# Side-chain swaps in a minibinder against outer membrane lipoprotein Blc

The target is outer membrane lipoprotein Blc from Gammaproteobacteria.

Target sequence: MRYFVLLAFMLCHTAWAEFTPKTVSKVDLNRYMGKWYEVAKIPNTFQKSCVQDITANYTLLANNQVKGINSCRKANGQIFQMGIQGKVKDTSNAKLGFKITSSWLRFIPMLETDYWIVDLAEDYSHATVSTSDGKYLWILARQPQLAEPVYQQILQRVAKLGFATDKVVKNKS

Starting binder sequence: ETLREKLRKALKKLKKAGHKKAAKFVEKILAREDASDKKLEMAIIAARTLLKYGVPDSEDTFSDFKSFVEEYGQ

Here is the predicted structure of the unmutated complex.
């Protein structure tokens, strides 16, 4: 009996593994551009100082490159902004890589982040983005908030893709 | 050469270059026996980058230094 309990704990110890998410099949980059509000995410350490008003604003450049400005409000009320630039990785336009352009951090090559569009509304009113290992996820909307039924439907869809939706936390608006 | 020895060398150079806040932050890391290898590596990378590119000391420079080491060094 005691050995059975120990085996059960060992099996639970290996329950979580990274995975390769499935992206949407095609994205119209022109329609994807503009301002996005981050309404929820799987928490990460990169955004610890961001407490409110988390946004990204994208502009399409030549050769399917994307210029972006990430912005947030810090606990002291100050606005923090970071310049980024992204490259499309394939013809779906659903897999991008972004790097920082506005700080000395741009010299550290390991700071390129995979940006995979895994869920996208037909009218481009909301989108869900992840890292390529499925470890982190962001829910984006054209408005600062999503209606609760829409938010729950997004969670259901991305749970079917394999994401740990119990870890998703709504941002303060 | 150990990660701690590499970081101590980078610390001396940070002080020489006038990166007072980054140097104090690295001292706190080195004072902890339980600092992970990943945190030590990230502090080395950040320190060497500041030094290699002659980045000026500023509040923004240090804020990014601290954020990088804390975020990637977990």

All structures here are models, and every effect on binding is predicted rather than measured.

## 1. E71W

In helix 4 of the starting binder, E71 contacts target T45 and F46 and hydrogen-bonds to T45. The swap is favored by the calculation, and this variant becomes the template, the design on which further swaps are made. W71 reaches target N44, F46, T113, T131, Y136 and W138, with a hydrogen bond to T113, while binder Q74 gains one to Y136. The large indole probably fills a partly aromatic site that glutamate leaves open.

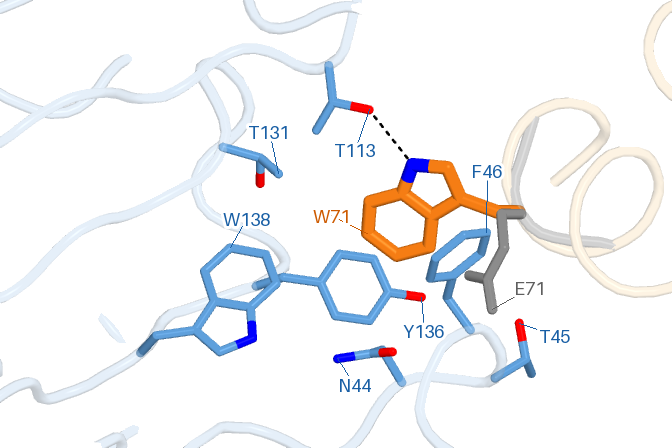
E71W with target N44, T45, F46, T113, T131, Y136 and W138, showing the old side chain in gray (overlaid on the new pose), the new one in orange and target residues in blue. Throughout, dashed lines are the polar contacts of just the one model drawn; the text counts only contacts that most of the models share.

## 2. I45R + Y53Q + F68V + E70L

In binder helix 3, I45 touches target I108 and Y53 touches F107. In helix 4, F68 meets target L105, I108 and L111, and E70 grazes T45. This variant scores above the template and replaces it. R45 hydrogen-bonds to the target backbone at P109, Q53 keeps F107, V68 keeps L105 and I108, and L70 settles against T45. Binder D60 also forms a salt bridge with target K74. The added polar contacts may help, but no swap can be credited individually.

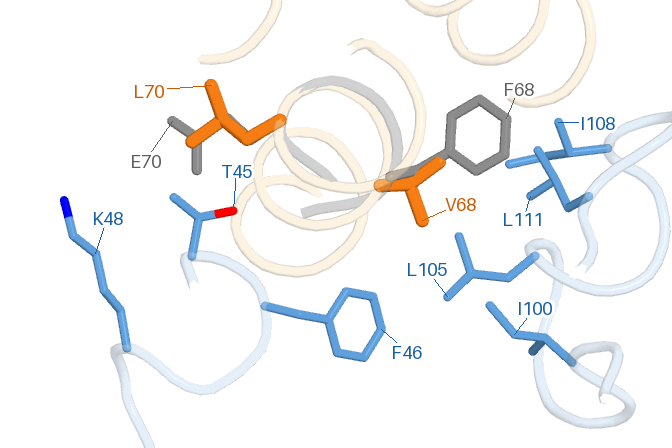
F68V and E70L with target T45, F46, K48, I100, L105, I108 and L111.

## 3. T49L + F65I

Binder T49, in helix 3, lies against target W104, F107 and I108, and F65, in helix 4, also meets W104. The variant is a far poorer predicted binder. No reliable bound arrangement emerges, so its contacts are unknown. Leucine may crowd the threonine site, or isoleucine may fail to replace the aromatic ring.

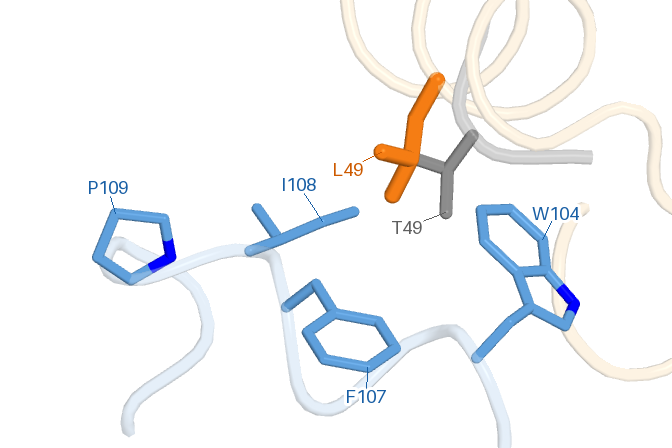
T49L with target W104, F107, I108 and P109.

## 4. Y72F + Q74H

Binder Y72 contacts target L111 and E112 and hydrogen-bonds to T113. Q74, at the binder's tail, hydrogen-bonds to target Y136. The pair is expected to reduce affinity and is not kept. F72 and H74 retain the packing but lose both hydrogen bonds, suggesting that at least one of these bonds matters.

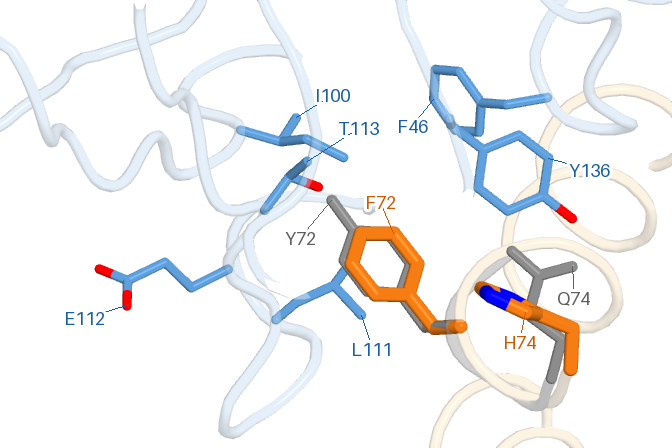
Y72F and Q74H with target F46, I100, L111, E112, T113 and Y136.

## 5. Q53E + D64S + L70A + Q74L

In the template, Q53 touches target F107, D64 touches W104 and L105, L70 touches T45, and Q74 bonds to Y136. The calculation strongly disfavors this set. E53 and S64 keep the same neighbors, but A70 scarcely reaches T45, and L74 meets Y136 without a hydrogen bond. The salt bridge from binder D60 also disappears. These losses may add up, though their shares are unknown.

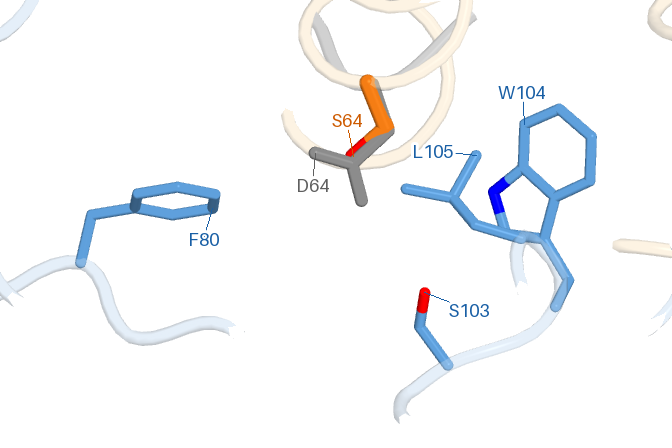
D64S with target F80, S103, W104 and L105.

## 6. L50P + D60F + T61N + Y72R

Binder L50 rests against target W104, which T61 only brushes. D60 pairs with target K74, and Y72 contacts L111, E112 and T113. The variant scores far below the template, and the model cannot place it on the target with confidence. Proline is a plausible cause because it tends to disrupt helices, but the other swaps could also contribute.

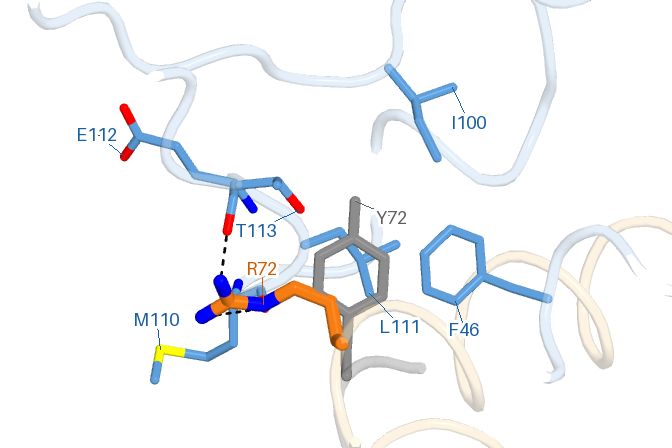
Y72R with target F46, I100, M110, L111, E112 and T113.

## 7. R45I + V68F + W71E + Y72F

Binder R45 bonds to the target's P109 backbone, V68 touches L105 and I108, W71 fills the site around F46 and W138, and Y72 bonds to T113. Together the swaps are expected to reduce affinity sharply. I45 and F68 regain their starting contacts, and E71 hydrogen-bonds to target T45 and Y136, but the bonds to P109 and T113 are gone. Given variant 1, losing the indole probably explains part of the decline.

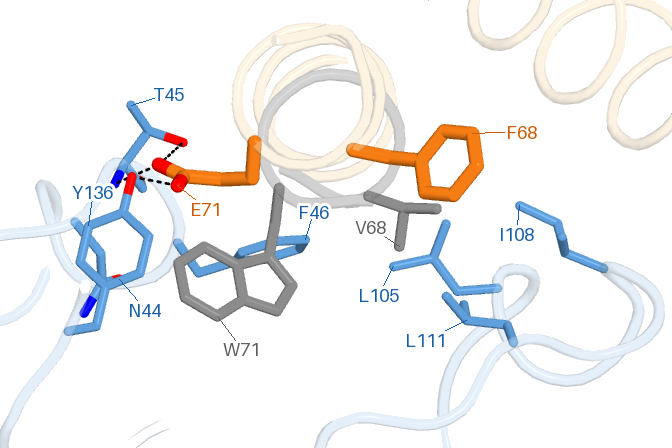
W71E and V68F with target N44, T45, F46, L105, I108, L111 and Y136.

## 8. M42L + A46G + T49V + V55T

In binder helix 3, M42 touches target L111, A46 grazes W104 and I108, and T49 meets W104, F107 and I108. V55, in the following loop, contacts W104. The result is a much poorer predicted binder. The contacts explain little, since they persist apart from a loosening at L42 and the loss of target T45 by binder L70. Glycine might destabilize the helix, or polar T55 might suit W104 poorly.

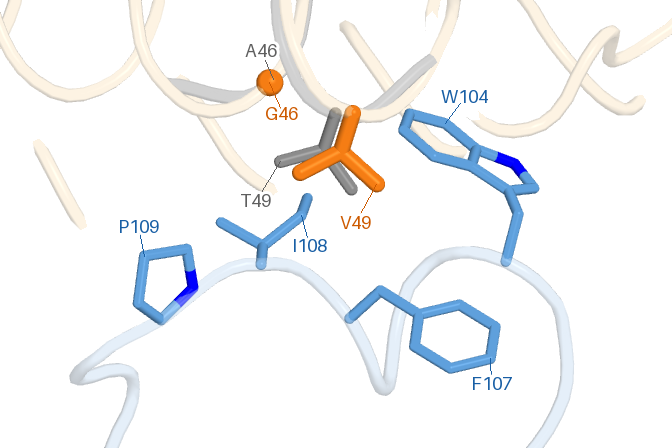
T49V and A46G with target W104, F107, I108 and P109.

## 9. R48E + V55T + S67Y + W71E

Binder R48 has no lasting target contact, V55 touches target W104, S67 touches F46, and W71 spans the site around F46 and W138. This combination is heavily disfavored by the calculation. E48 stays free, T55 keeps W104, and Y67 reaches target F80 and M82, but E71 retains only F46. Binder R45 and D60 also lose their polar links. Removing the indole is again a likely contributor.

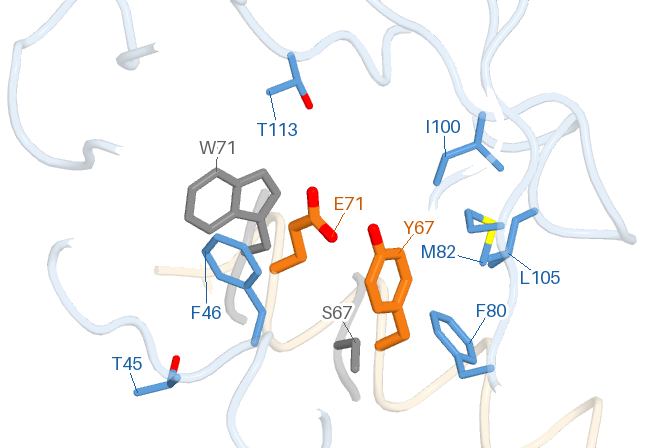
W71E and S67Y with target T45, F46, F80, M82, I100, L105 and T113.

## 10. V55I + D64S

Binder V55 and D64 both contact target W104, and D64 also meets L105. The variant scores about level with the template, which is retained. I55 preserves the nonpolar contact with W104, while S64 keeps only L105. Aspartate therefore seems dispensable here, making D64S an unlikely sole cause of the decline in variant 5.

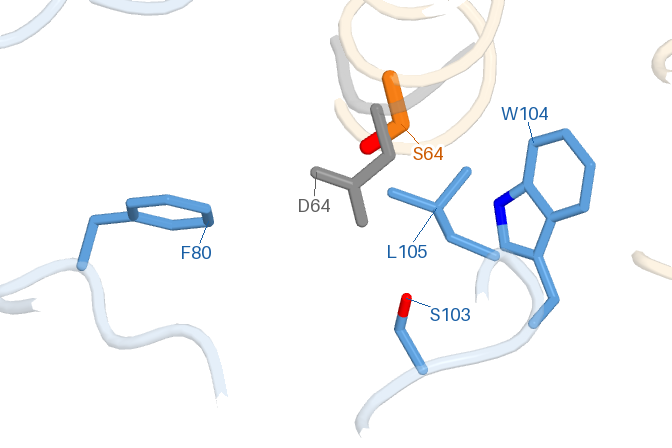
D64S with target F80, S103, W104 and L105.

## 11. D64E

This swap lengthens the acidic binder side chain beside target W104 and L105. Predicted affinity is essentially unchanged, and the template keeps D64. E64 adds hydrogen bonds to target S103 and W104, while binder D60 loses its salt bridge. The changes may cancel, or these polar contacts may simply be worth little.

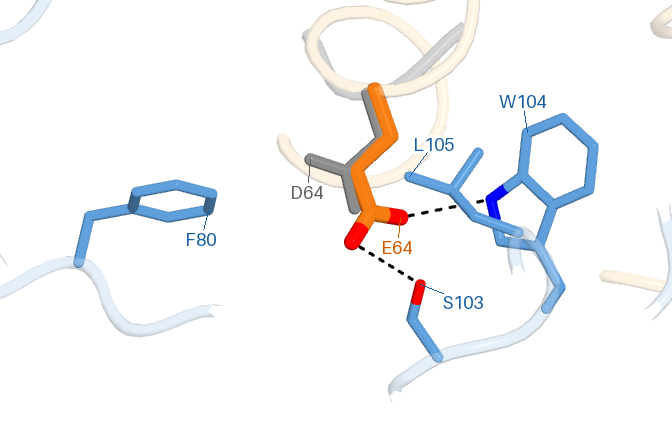
D64E with target F80, S103, W104 and L105.

## 12. L50I + F65E + L70V + Q74N

Binder L50 and F65 both lie against target W104, L70 touches T45, and Q74 bonds to Y136. The set scores far below the template and yields no trustworthy model of the complex. Replacing a nonpolar ring with a charge beside W104 may be costly, although F65E is not tested alone.

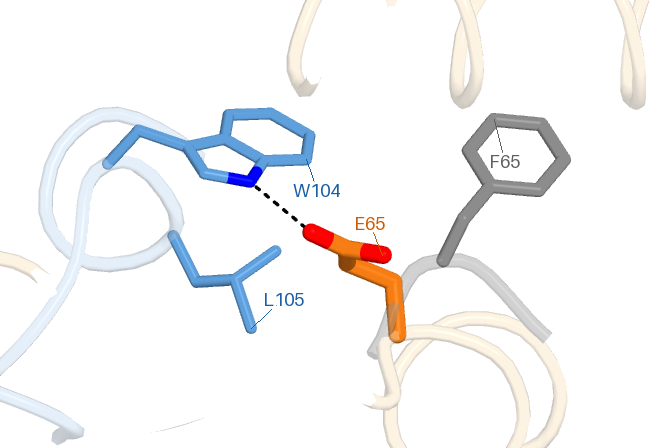
F65E with target W104 and L105.

## 13. M42I + D57N

Binder M42 contacts target L111, while D57, in the loop before helix 4, has no persistent target partner. These swaps are expected to enhance affinity, and the variant becomes the template. I42 only skims L111 and N57 remains free. The links from binder D60 to target K74 and from binder L70 to target T45 are lost, so the contacts do not explain the gain.

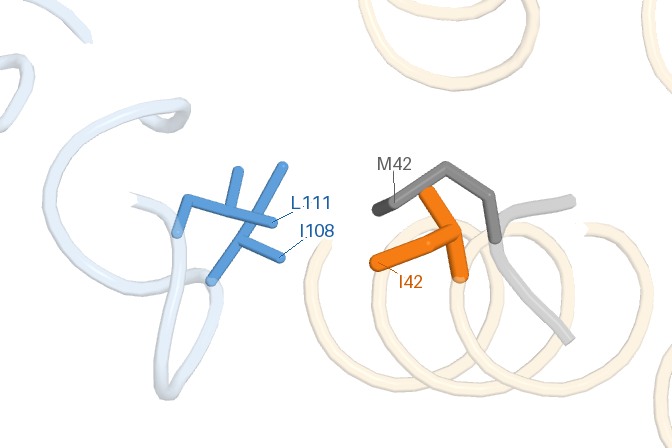
M42I with target I108 and L111.

## 14. D64F

In the new template, D64 touches target L105. The swap gives a poorer predicted binder and is dropped. F64 keeps L105 and adds target F80, but binder T49 loses W104. Since serine and glutamate appear tolerated, the bulky ring may be shifting the neighboring packing.

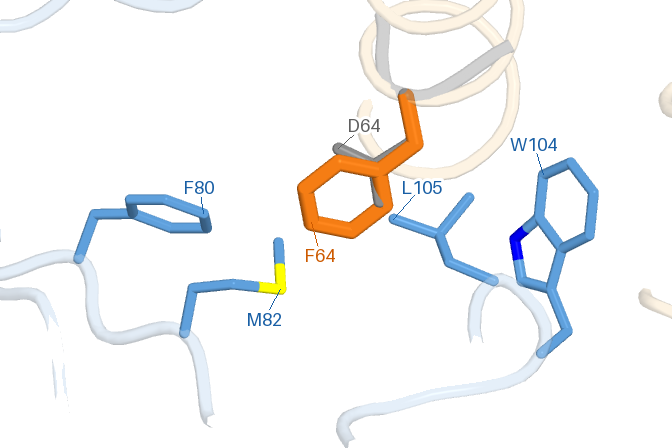
D64F with target F80, M82, W104 and L105.

## 15. P56Q + Y72N

Binder P56 sits in a loop without steady target contact. Y72 meets target I100, L111 and E112 and hydrogen-bonds to T113. The variant scores far below the template and is not adopted. Q56 gains no partner, and N72 keeps only L111. Asparagine is probably too short to replace tyrosine, though removing proline may also loosen the loop.

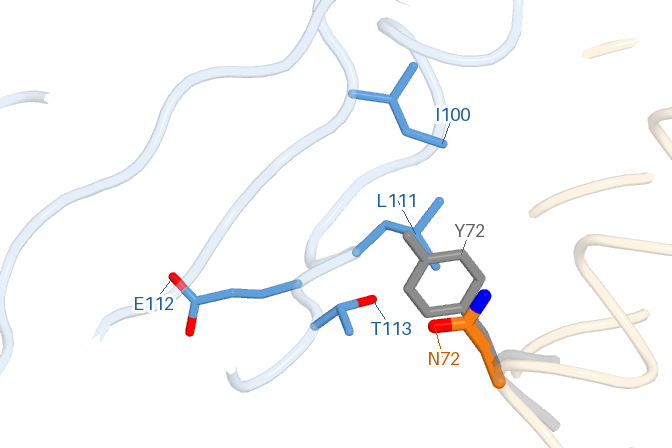
Y72N with target I100, L111, E112 and T113.

## The final design and what Blc favors

Variant 13 is the best design overall, carrying M42I + I45R + Y53Q + D57N + F68V + E70L + E71W. It is a far better predicted binder than the starting design, and its interface is modeled with confidence.

Final binder sequence: ETLREKLRKALKKLKKAGHKKAAKFVEKILAREDASDKKLEIAIRAARTLLKQGVPNSEDTFSDFKSVVLWYGQ

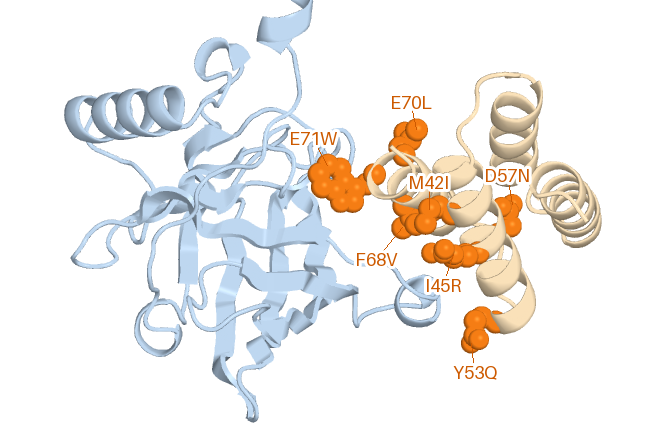
The final complex, with the target in pale blue, the binder in pale orange and side chains that differ from the start as orange spheres.

The predictions most clearly favor tryptophan at binder position 71, where its ring contacts target F46, Y136 and W138 and hydrogen-bonds to T113. They also favor side chains that both pack and hydrogen-bond: Y72 with target T113, Q74 with Y136, and R45 with the P109 and M110 backbone. Support for these three comes only from combined swaps.

The target's hydrophobic patch of W104, L105, F107 and I108 appears to prefer a close, largely nonpolar fit. Binder L50, V55 and F65 provide it around W104, with compact T49 and V68 alongside and Q53 against F107. Position 64 seems to accept aspartate, serine or glutamate, and the D60 salt bridge appears optional.

The calculations argue against glutamate at binder position 71 and phenylalanine at 64. Less directly, they discourage replacing T49, F65 or Y72, putting threonine at 55, or introducing proline or glycine into helix 3.